The target is a DUF7572 domain-containing protein from Promicromonospora.

Target sequence: MKRATLLRTRLPQFHGMAALYQLDPPLQGHAHVVVSALQAPQHDRVSGGTTMHAETYVFGSDADGSVTAATELPGSTAGTLDHRTALLGAGYEVAS

Starting minibinder sequence: SNYAAARNLSPERLEELLSGARQVVGEMKGKSREEIRQAIRRLLRHKGFSLEAIDDNIEPVLN

The two are predicted to dock like this:
């Protein structure tokens, strides 16, 4: 099983729940990623109003947590704030 | 806490916004304008920019 190791929480350049992970093996050449979870506004066609929806995105980064690839990587998904769910979607199990 | 940033961006924050947008455009050559706009919105909202600040500033980058 591919492994993701949490390296750091509290990334000041990110607004939501973001954390830096080391990946073994690298994902599309990225040995590090920032996983960022956020409640984002979305227009609700049924109600006509704005609702908040969970999303979690995976961005390639350097070892310090600075994003090096601005488009999202595999594992990025709607419907969750859980980093483990996103990383599992990319094929990684989070190690303690 | 972040609504003041949504109205007026410091020069440093504006450059961060534009730099991120340019990075997305460079990575998504050949994709539709709408796909690129949505990718810009995703990156920048996770960096704490309001949709208004994003949409006010990114059209020149999309051209």
């Amino acid at each position: 099983m591919k492994r993701a190791t949490l390296l750091r929480t509290r990334l000041p350049q990110f607004h939501g729940m973001a954390a830096l992970y080391q990946l073994d093996p690298p994902l599309q050449g990225h040995a590090h990623v920032v996983v960022s979870a956020l409640q984002a506004p979305q227009h609700d066609r049924v109600s006509g109003g704005t609702t908040m929806h969970a999303e979690t995105y995976v961005f390639g980064s350097d070892a310090d947590g600075s994003v090096t690839a601005a488009t999202e990587l595999p594992g990025s998904t709607a419907g969750t704030l859980d980093h483990r769910t996103a990383l599992l979607g990319a094929g990684y199990e989070v190690a303690s | 806490s972040n609504y003041a940033a949504a109205r007026n961006l410091s020069p440093e924050r504006l450059e961060e916004l534009l730099s991120g947008a340019r990075q997305v455009v460079g990575e998504m050559k050949g994709k539709s304008r709408e796909e690129i706009r949505q990718a810009i919105r995703r990156l920048l909202r996770h960096k704490g920019f309001s949709l208004e600040a994003i949409d006010d500033n990114i059209e020149p980058v999309l051209n």

Every structure and effect on binding here is a computed prediction, presumably a reasonable guess but never a measurement.

## Design 1: V24L and L43N

With V24L and L43N, predicted binding is probably looser than for the starting binder, our first baseline. Binder V24, on helix 2, only grazes target A70, while L43, on helix 3, rests against target F59 and A70. The mutant cannot be placed reliably on the target, so there are no new contacts to inspect and neither mutation can be singled out. Both are dropped.

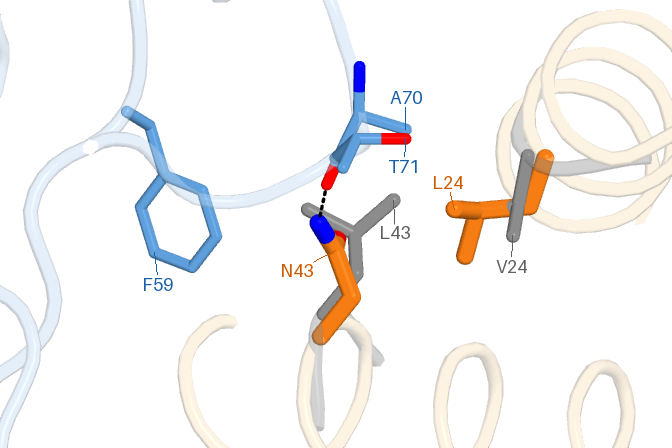
L43N and V24L near target F59, A70 and T71, with old side chains in gray, new ones in orange and target residues in blue. The close-ups each come from a single predicted structure, whose polar contacts are dashed; the discussion ignores those that don't recur across predictions.

## Design 2: G20K, V24L and L43N

Binding with G20K, V24L and L43N is predicted to worsen sharply. Binder G20, on helix 2, has no steady target contact in the baseline. Lysine there is the only difference from design 1 and seems to deepen the loss in this combination, but the modelled complex is too uncertain to show why. The baseline stays.

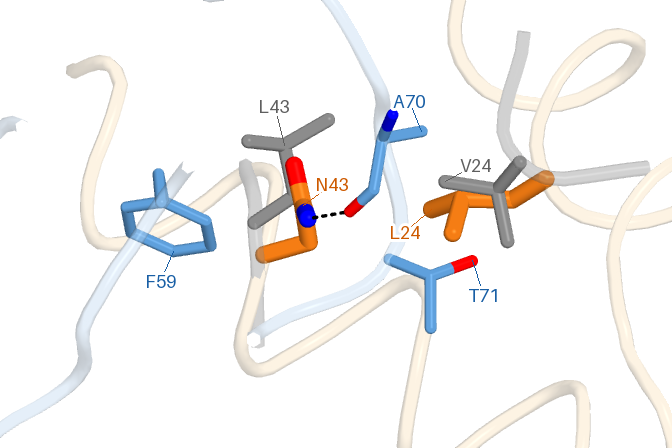
L43N and V24L beside target F59, A70 and T71.

## Design 3: E27K, R45H and G48F

Together, E27K, R45H and G48F are expected to disfavor binding. In the baseline, binder E27 hydrogen-bonds to target A70 and T71, R45 forms a salt bridge with target E55, and loop residue G48 brushes target H15. Disturbing those polar contacts or crowding the loop could be costly, though the mutant has no dependable placement to confirm either. None is kept.

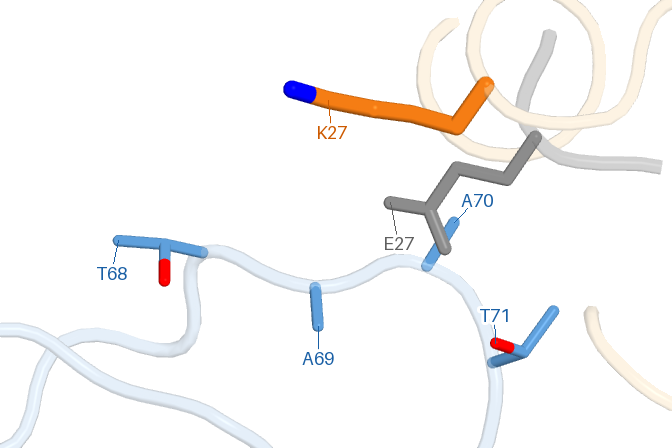
E27K beside target T68, A69, A70 and T71.

## Design 4: N2I, K47V and G48P

The prediction flags N2I, K47V and G48P as probably much looser than the baseline. All three original binder residues lightly touch target H15, and K47 also reaches target Q13 and F14. Such faint contacts explain little, and the mutant's position is unresolved. Branched valine and rigid proline may distort the end of helix 3. All are discarded.

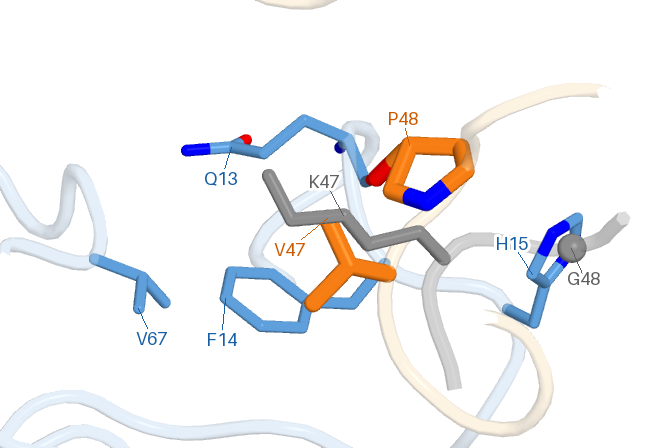
K47V and G48P near target Q13, F14, H15 and V67.

## Design 5: G20K and R45Y

Predicted binding with G20K and R45Y holds about level. Binder K20 gains a hydrogen bond to the backbone of target V67. Y45 gives up arginine's salt bridge to target E55 but lies against target H15, L38, A40 and P41, with its backbone hydrogen-bonded to that histidine. The gains and losses may cancel, and the baseline is unchanged.

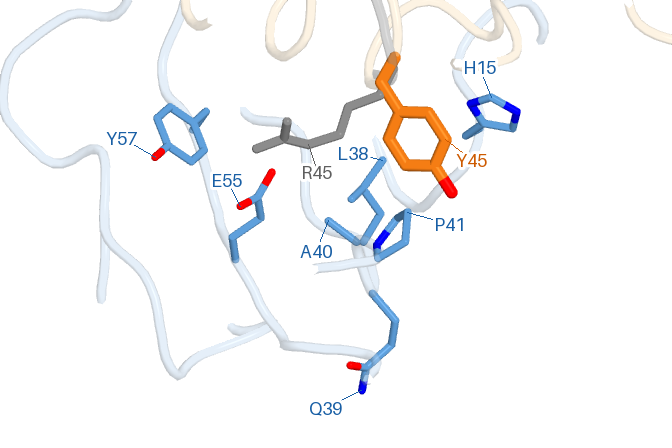
R45Y among target H15, L38, A40, P41 and E55.

## Design 6: G20K, R45Y and K47L

Combining G20K, R45Y and K47L favors binding in the prediction. Only K47L separates this from design 5, so it earns the credit in this background. Where binder K47 barely reached the target, leucine nestles against target F14 and V67, nonpolar side chains that plausibly suit it better than a charged lysine. Binder L51 also meets target P41, while R42 trades its salt bridge with target E72 for a hydrogen bond to target Y57. All three mutations enter the baseline.

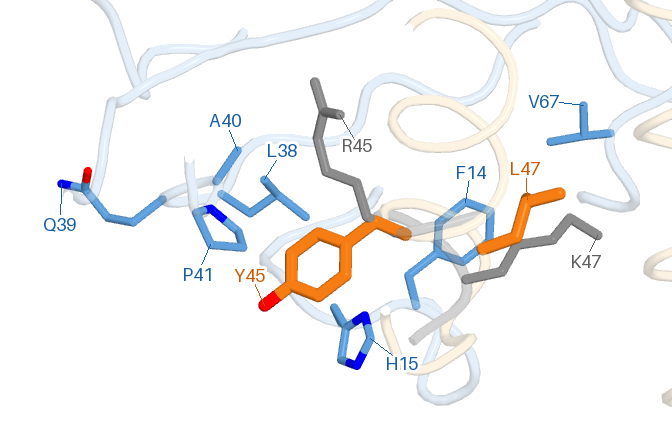
R45Y and K47L with target F14, H15, L38, P41 and V67.

## Design 7: A6L and L43N

With A6L and L43N, modelled binding is probably much tighter than the baseline's. Binder position 6, on helix 1, has no steady target contact before or after. Position 43 exchanges nonpolar contact with target F59 and A70 for hydrogen bonds to target E72 and the A70 backbone. Satisfying these polar groups is the likelier explanation, although A6L could help indirectly.

Recall that L43N was part of the losses in designs 1 and 2: its value apparently depends on its neighbors, perhaps including the new binder L47. Both mutations are carried forward.

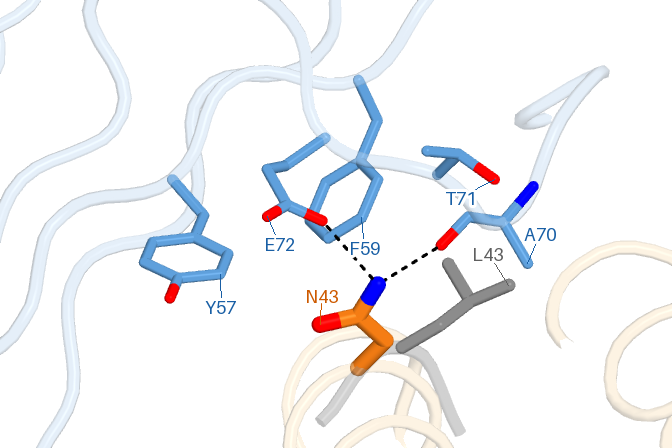
L43N among target Y57, F59, A70 and E72.

## Design 8: Y45N and H46M

Computed binding with Y45N and H46M worsens greatly. Binder H46 hydrogen-bonds to target S36 and E55 while tucked against target L38, Y57 and F59, and Y45 covers target H15, L38, P41 and M52. Methionine cannot reproduce histidine's side-chain hydrogen bonds, and asparagine offers less surface than tyrosine. Either could explain why no convincing complex emerges. Neither is kept.

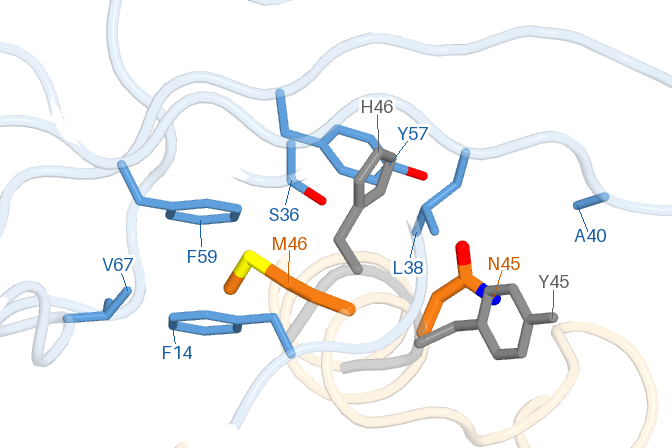
H46M and Y45N near target S36, L38, Y57 and F59.

## Design 9: Q38R, R41E and N43I

Q38R, R41E and N43I, all within helix 3, are predicted to disfavor binding strongly. Binder position 38 loses its contact with target H43, and position 41 its faint touch on target P41 and T50. I43 sits against target F59 and A70 but cannot make asparagine's hydrogen bonds, a plausible cost that this design does not isolate. The baseline stands.

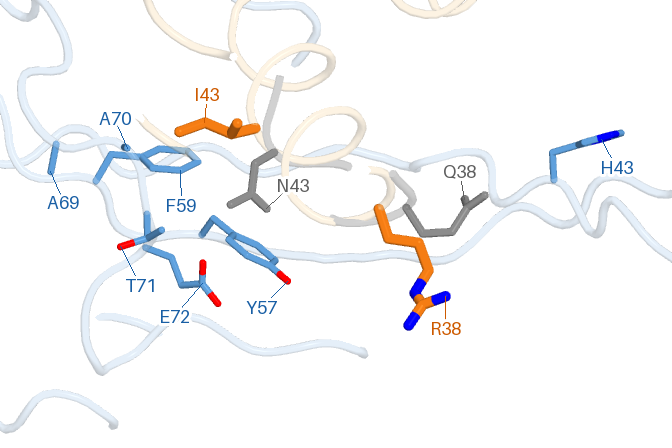
N43I and Q38R with target H43, F59, A70 and E72.

## Design 10: R42Q and L44M

R42Q and L44M come out of the prediction as probably far looser than the baseline. Binder R42 lies along target E55 and Y57 and hydrogen-bonds to the tyrosine, whereas the shorter, neutral glutamine only hydrogen-bonds to target E55. Binder position 44 skims target A70 either way. Losing arginine's reach and charge beside acidic residues therefore seems the likelier cause. Both are dropped.

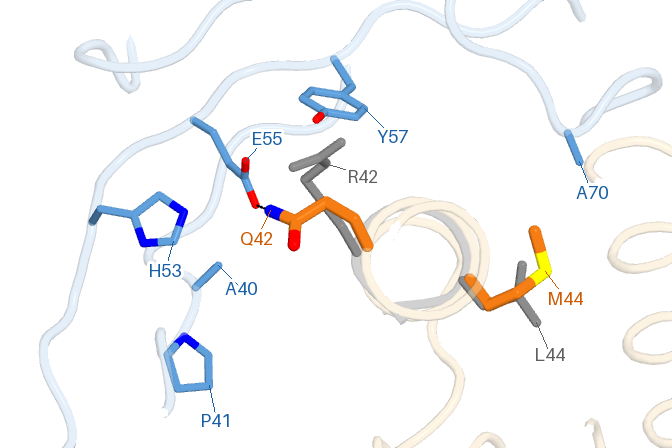
R42Q and L44M near target E55, Y57 and A70.

## Design 11: Y45R and L47M

Binding with Y45R and L47M is expected to fall steeply. The mutations remove the binder's aromatic ring from target H15, L38, P41 and M52, and replace the leucine against target F59, V67 and A70 with a more flexible chain. Poorer packing is a reasonable guess, but no trustworthy complex is available to check it. The baseline remains.

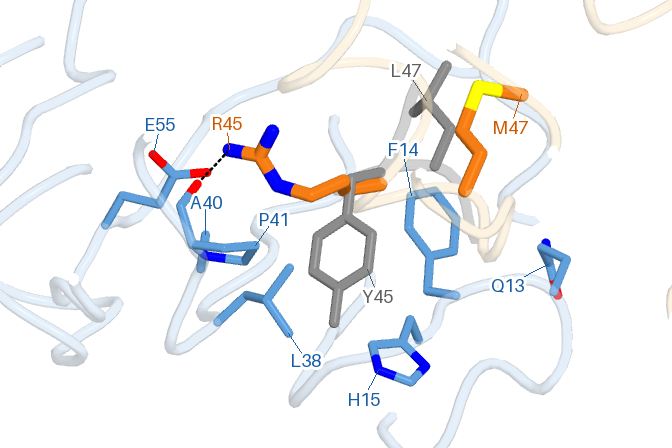
Y45R and L47M near target F14, H15, L38 and P41.

## Design 12: R13E, Q23R and E27K

Within helix 2, R13E, Q23R and E27K strongly disfavor modelled binding. Binder Q23 hydrogen-bonds to the backbone of target A70, whereas arginine merely brushes target T68 and T71. K27 still touches target T71, and E13 loses a faint contact with target Q13. The missing hydrogen bond may matter, but so may the altered charge at each position. None is retained.

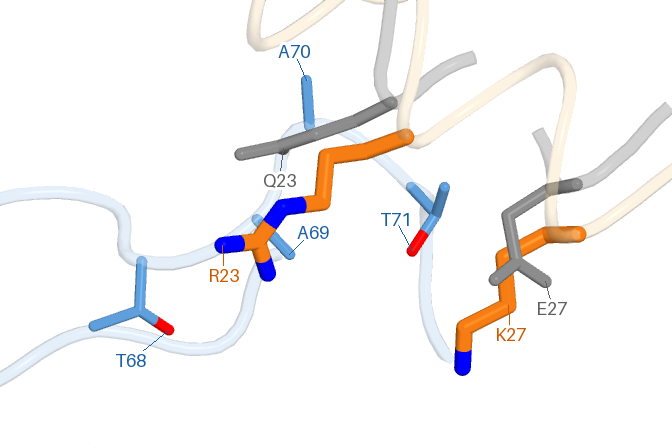
Q23R and E27K along target T68, A69, A70 and T71.

## Design 13: R13L and Q38R

With R13L and Q38R, predicted binding is probably indistinguishable from the baseline's. The binder gives up its contacts with target Q13 and H43, which suggests they are dispensable, although a regained salt bridge from R42 to target E72 may compensate. This shifts suspicion in design 9 toward R41E or N43I. The baseline is unchanged.

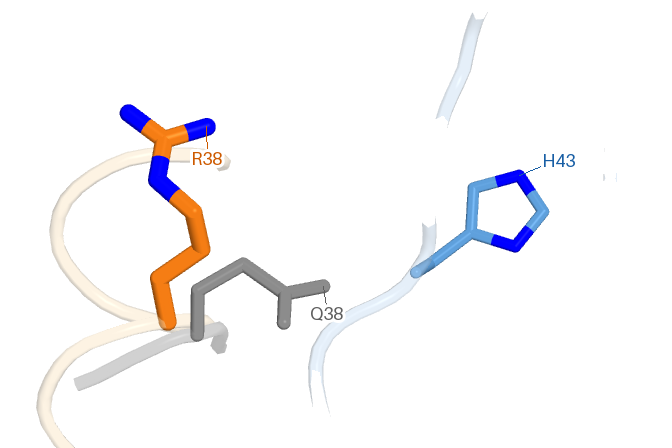
Q38R beside target H43.

## Design 14: V24L and E52Q

Binding with V24L and E52Q is predicted to improve. The longer binder L24 settles against target A70, which valine hardly reached, while position 52 on helix 4 has no steady target contact in either form. Nearby, Q23 gains contact with target A69, N43 meets target F59, and E27 hydrogen-bonds to target T71.

A snugger fit around leucine is the natural inference, though E52Q is not tested alone, and designs 1 and 2 show that V24L is no guarantee in other surroundings. Both mutations join the baseline.

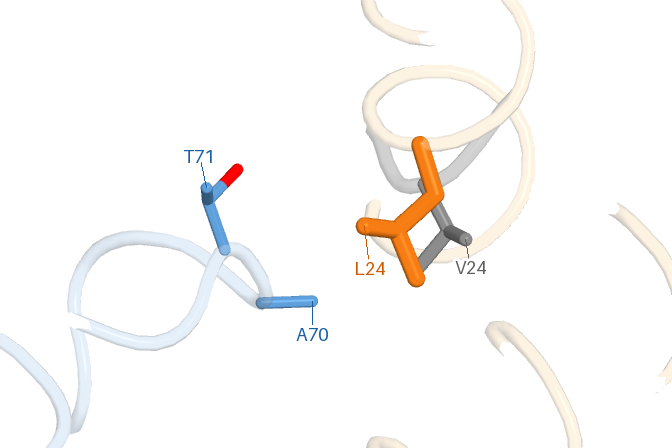
V24L beside target A70 and T71.

## Design 15: N43L and E59D

N43L and E59D together are computed to disfavor binding heavily. Binder L43 leans on target Y57 and F59 but forfeits the hydrogen bonds to target A70 and E72. Binder position 59 makes no steady contact either way. As in design 9, a nonpolar residue at 43 accompanies a large loss, suggesting that the interface now relies on asparagine. Neither is kept.

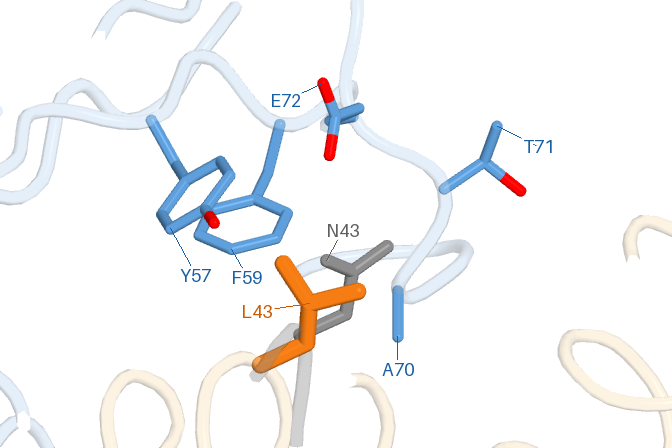
N43L among target Y57, F59, A70 and E72.

## Design 16: K20F, V25I and L47R

The prediction marks K20F, V25I and L47R as probably much looser than the baseline. Binder F20 touches target A70 but loses lysine's hydrogen bond to target V67, and position 25 stays out of contact. R47 keeps leucine's partners and hydrogen-bonds to the backbone of target A69 and A70, while binder N43 loses its own bond to that A70. Arginine may compete with asparagine or bury a charge unfavorably, so new hydrogen bonds need not be a net gain. All are discarded.

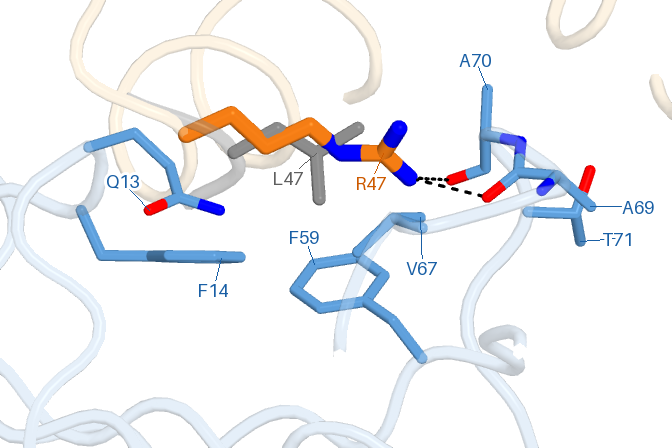
L47R among target F59, V67, A69 and A70.

## Design 17: R42A and L47S

Expected binding with R42A and L47S worsens severely. Alanine cannot reproduce binder R42's contacts with target E55, Y57 and E72, and small, polar serine is a poor substitute for L47 against target F59, V67 and A70. The mutant finds no reliable position, plausibly because so much contact surface is gone. The baseline stays.

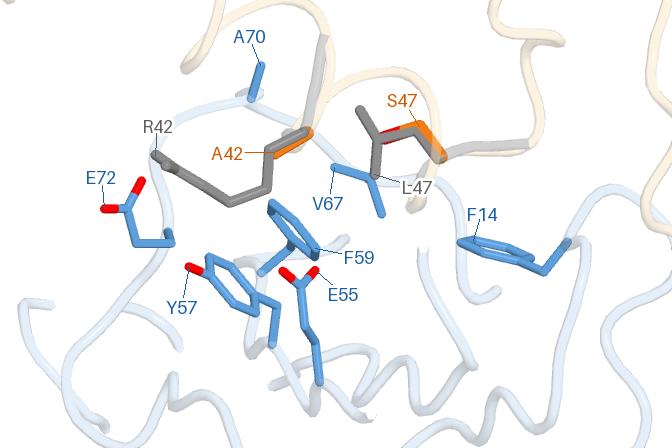
R42A and L47S, laid onto the earlier design's pose, near target E55, Y57, F59, V67 and E72.

## Design 18: L47M and F49V

L47M and F49V have a roughly neutral influence on predicted binding. Binder M47 preserves the contacts with target F59, V67 and A70, as suits a nonpolar residue of similar size. In the binder's loop, V49 loses a backbone hydrogen bond to target H15 without evident net cost. Tolerance of methionine here points toward Y45R as the trouble in design 11, although the backgrounds differ. Neither mutation is adopted.

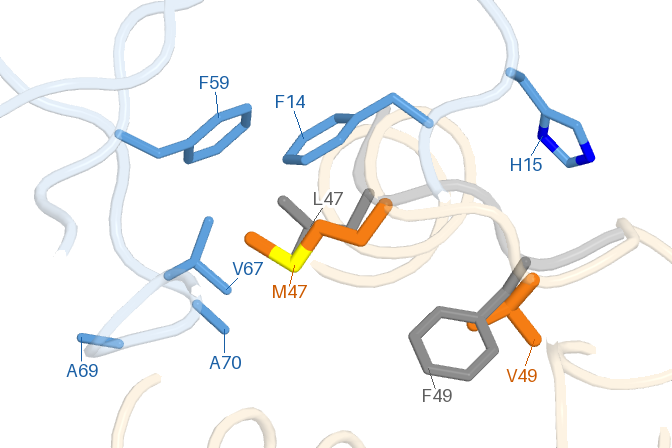
L47M and F49V near target H15, F59, V67 and A70.

## Design 19: K20I, E27I and F49H

With K20I, E27I and F49H, computed binding is probably far looser than the baseline's. Isoleucine side chains cannot supply the hydrogen bonds that binder K20 and E27 make to target V67 and T71. F49H might also disturb the backbone bond to target H15, though design 18 tolerates losing it. The complex is too uncertain to separate these effects, and none of the mutations is kept.

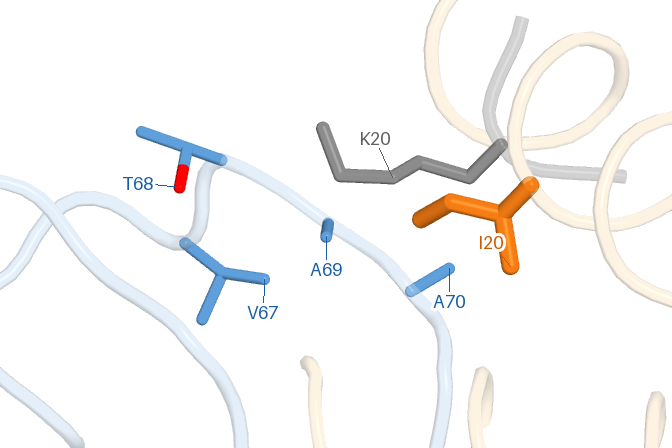
K20I beside target V67, T68, A69 and A70.

## What the predictions favor

The best design is design 14, predicted to bind far better than the start. It carries A6L, G20K, V24L, L43N, R45Y, K47L and E52Q.

Final sequence: SNYAALRNLSPERLEELLSKARQLVGEMKGKSREEIRQAIRRNLYHLGFSLQAIDDNIEPVLN

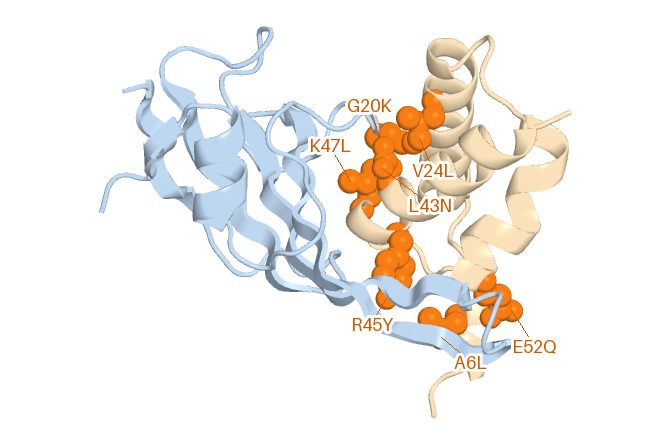
The whole final complex, with the target in pale blue, the binder in pale orange and side chains that differ from the start as orange spheres.

Binder helix 3 carries the center of the modelled interface. The clearest preference is for a medium-sized nonpolar residue at 47, leucine or perhaps methionine, against target F59, V67 and A70. With that in place, the predictions favor asparagine at 43, bonding to target E72 and the A70 backbone. They also favor keeping arginine at 42 beside target E55, Y57 and E72, tyrosine at 45 over target H15, L38 and P41, and histidine at 46 bonded to target S36 and E55.

Binder helix 2 follows the target loop from V67 to T71. Here the favored side chains are hydrogen-bonding ones at K20, Q23 and E27, with L24 reaching target A70.

Most of these preferences are inferred from grouped mutations and depend on their surroundings. In the final setting, the predictions argue against making binder positions 20, 27 or 43 nonpolar, shortening R42, replacing the rings at 45 and 46, or putting a charged or small polar residue at 47.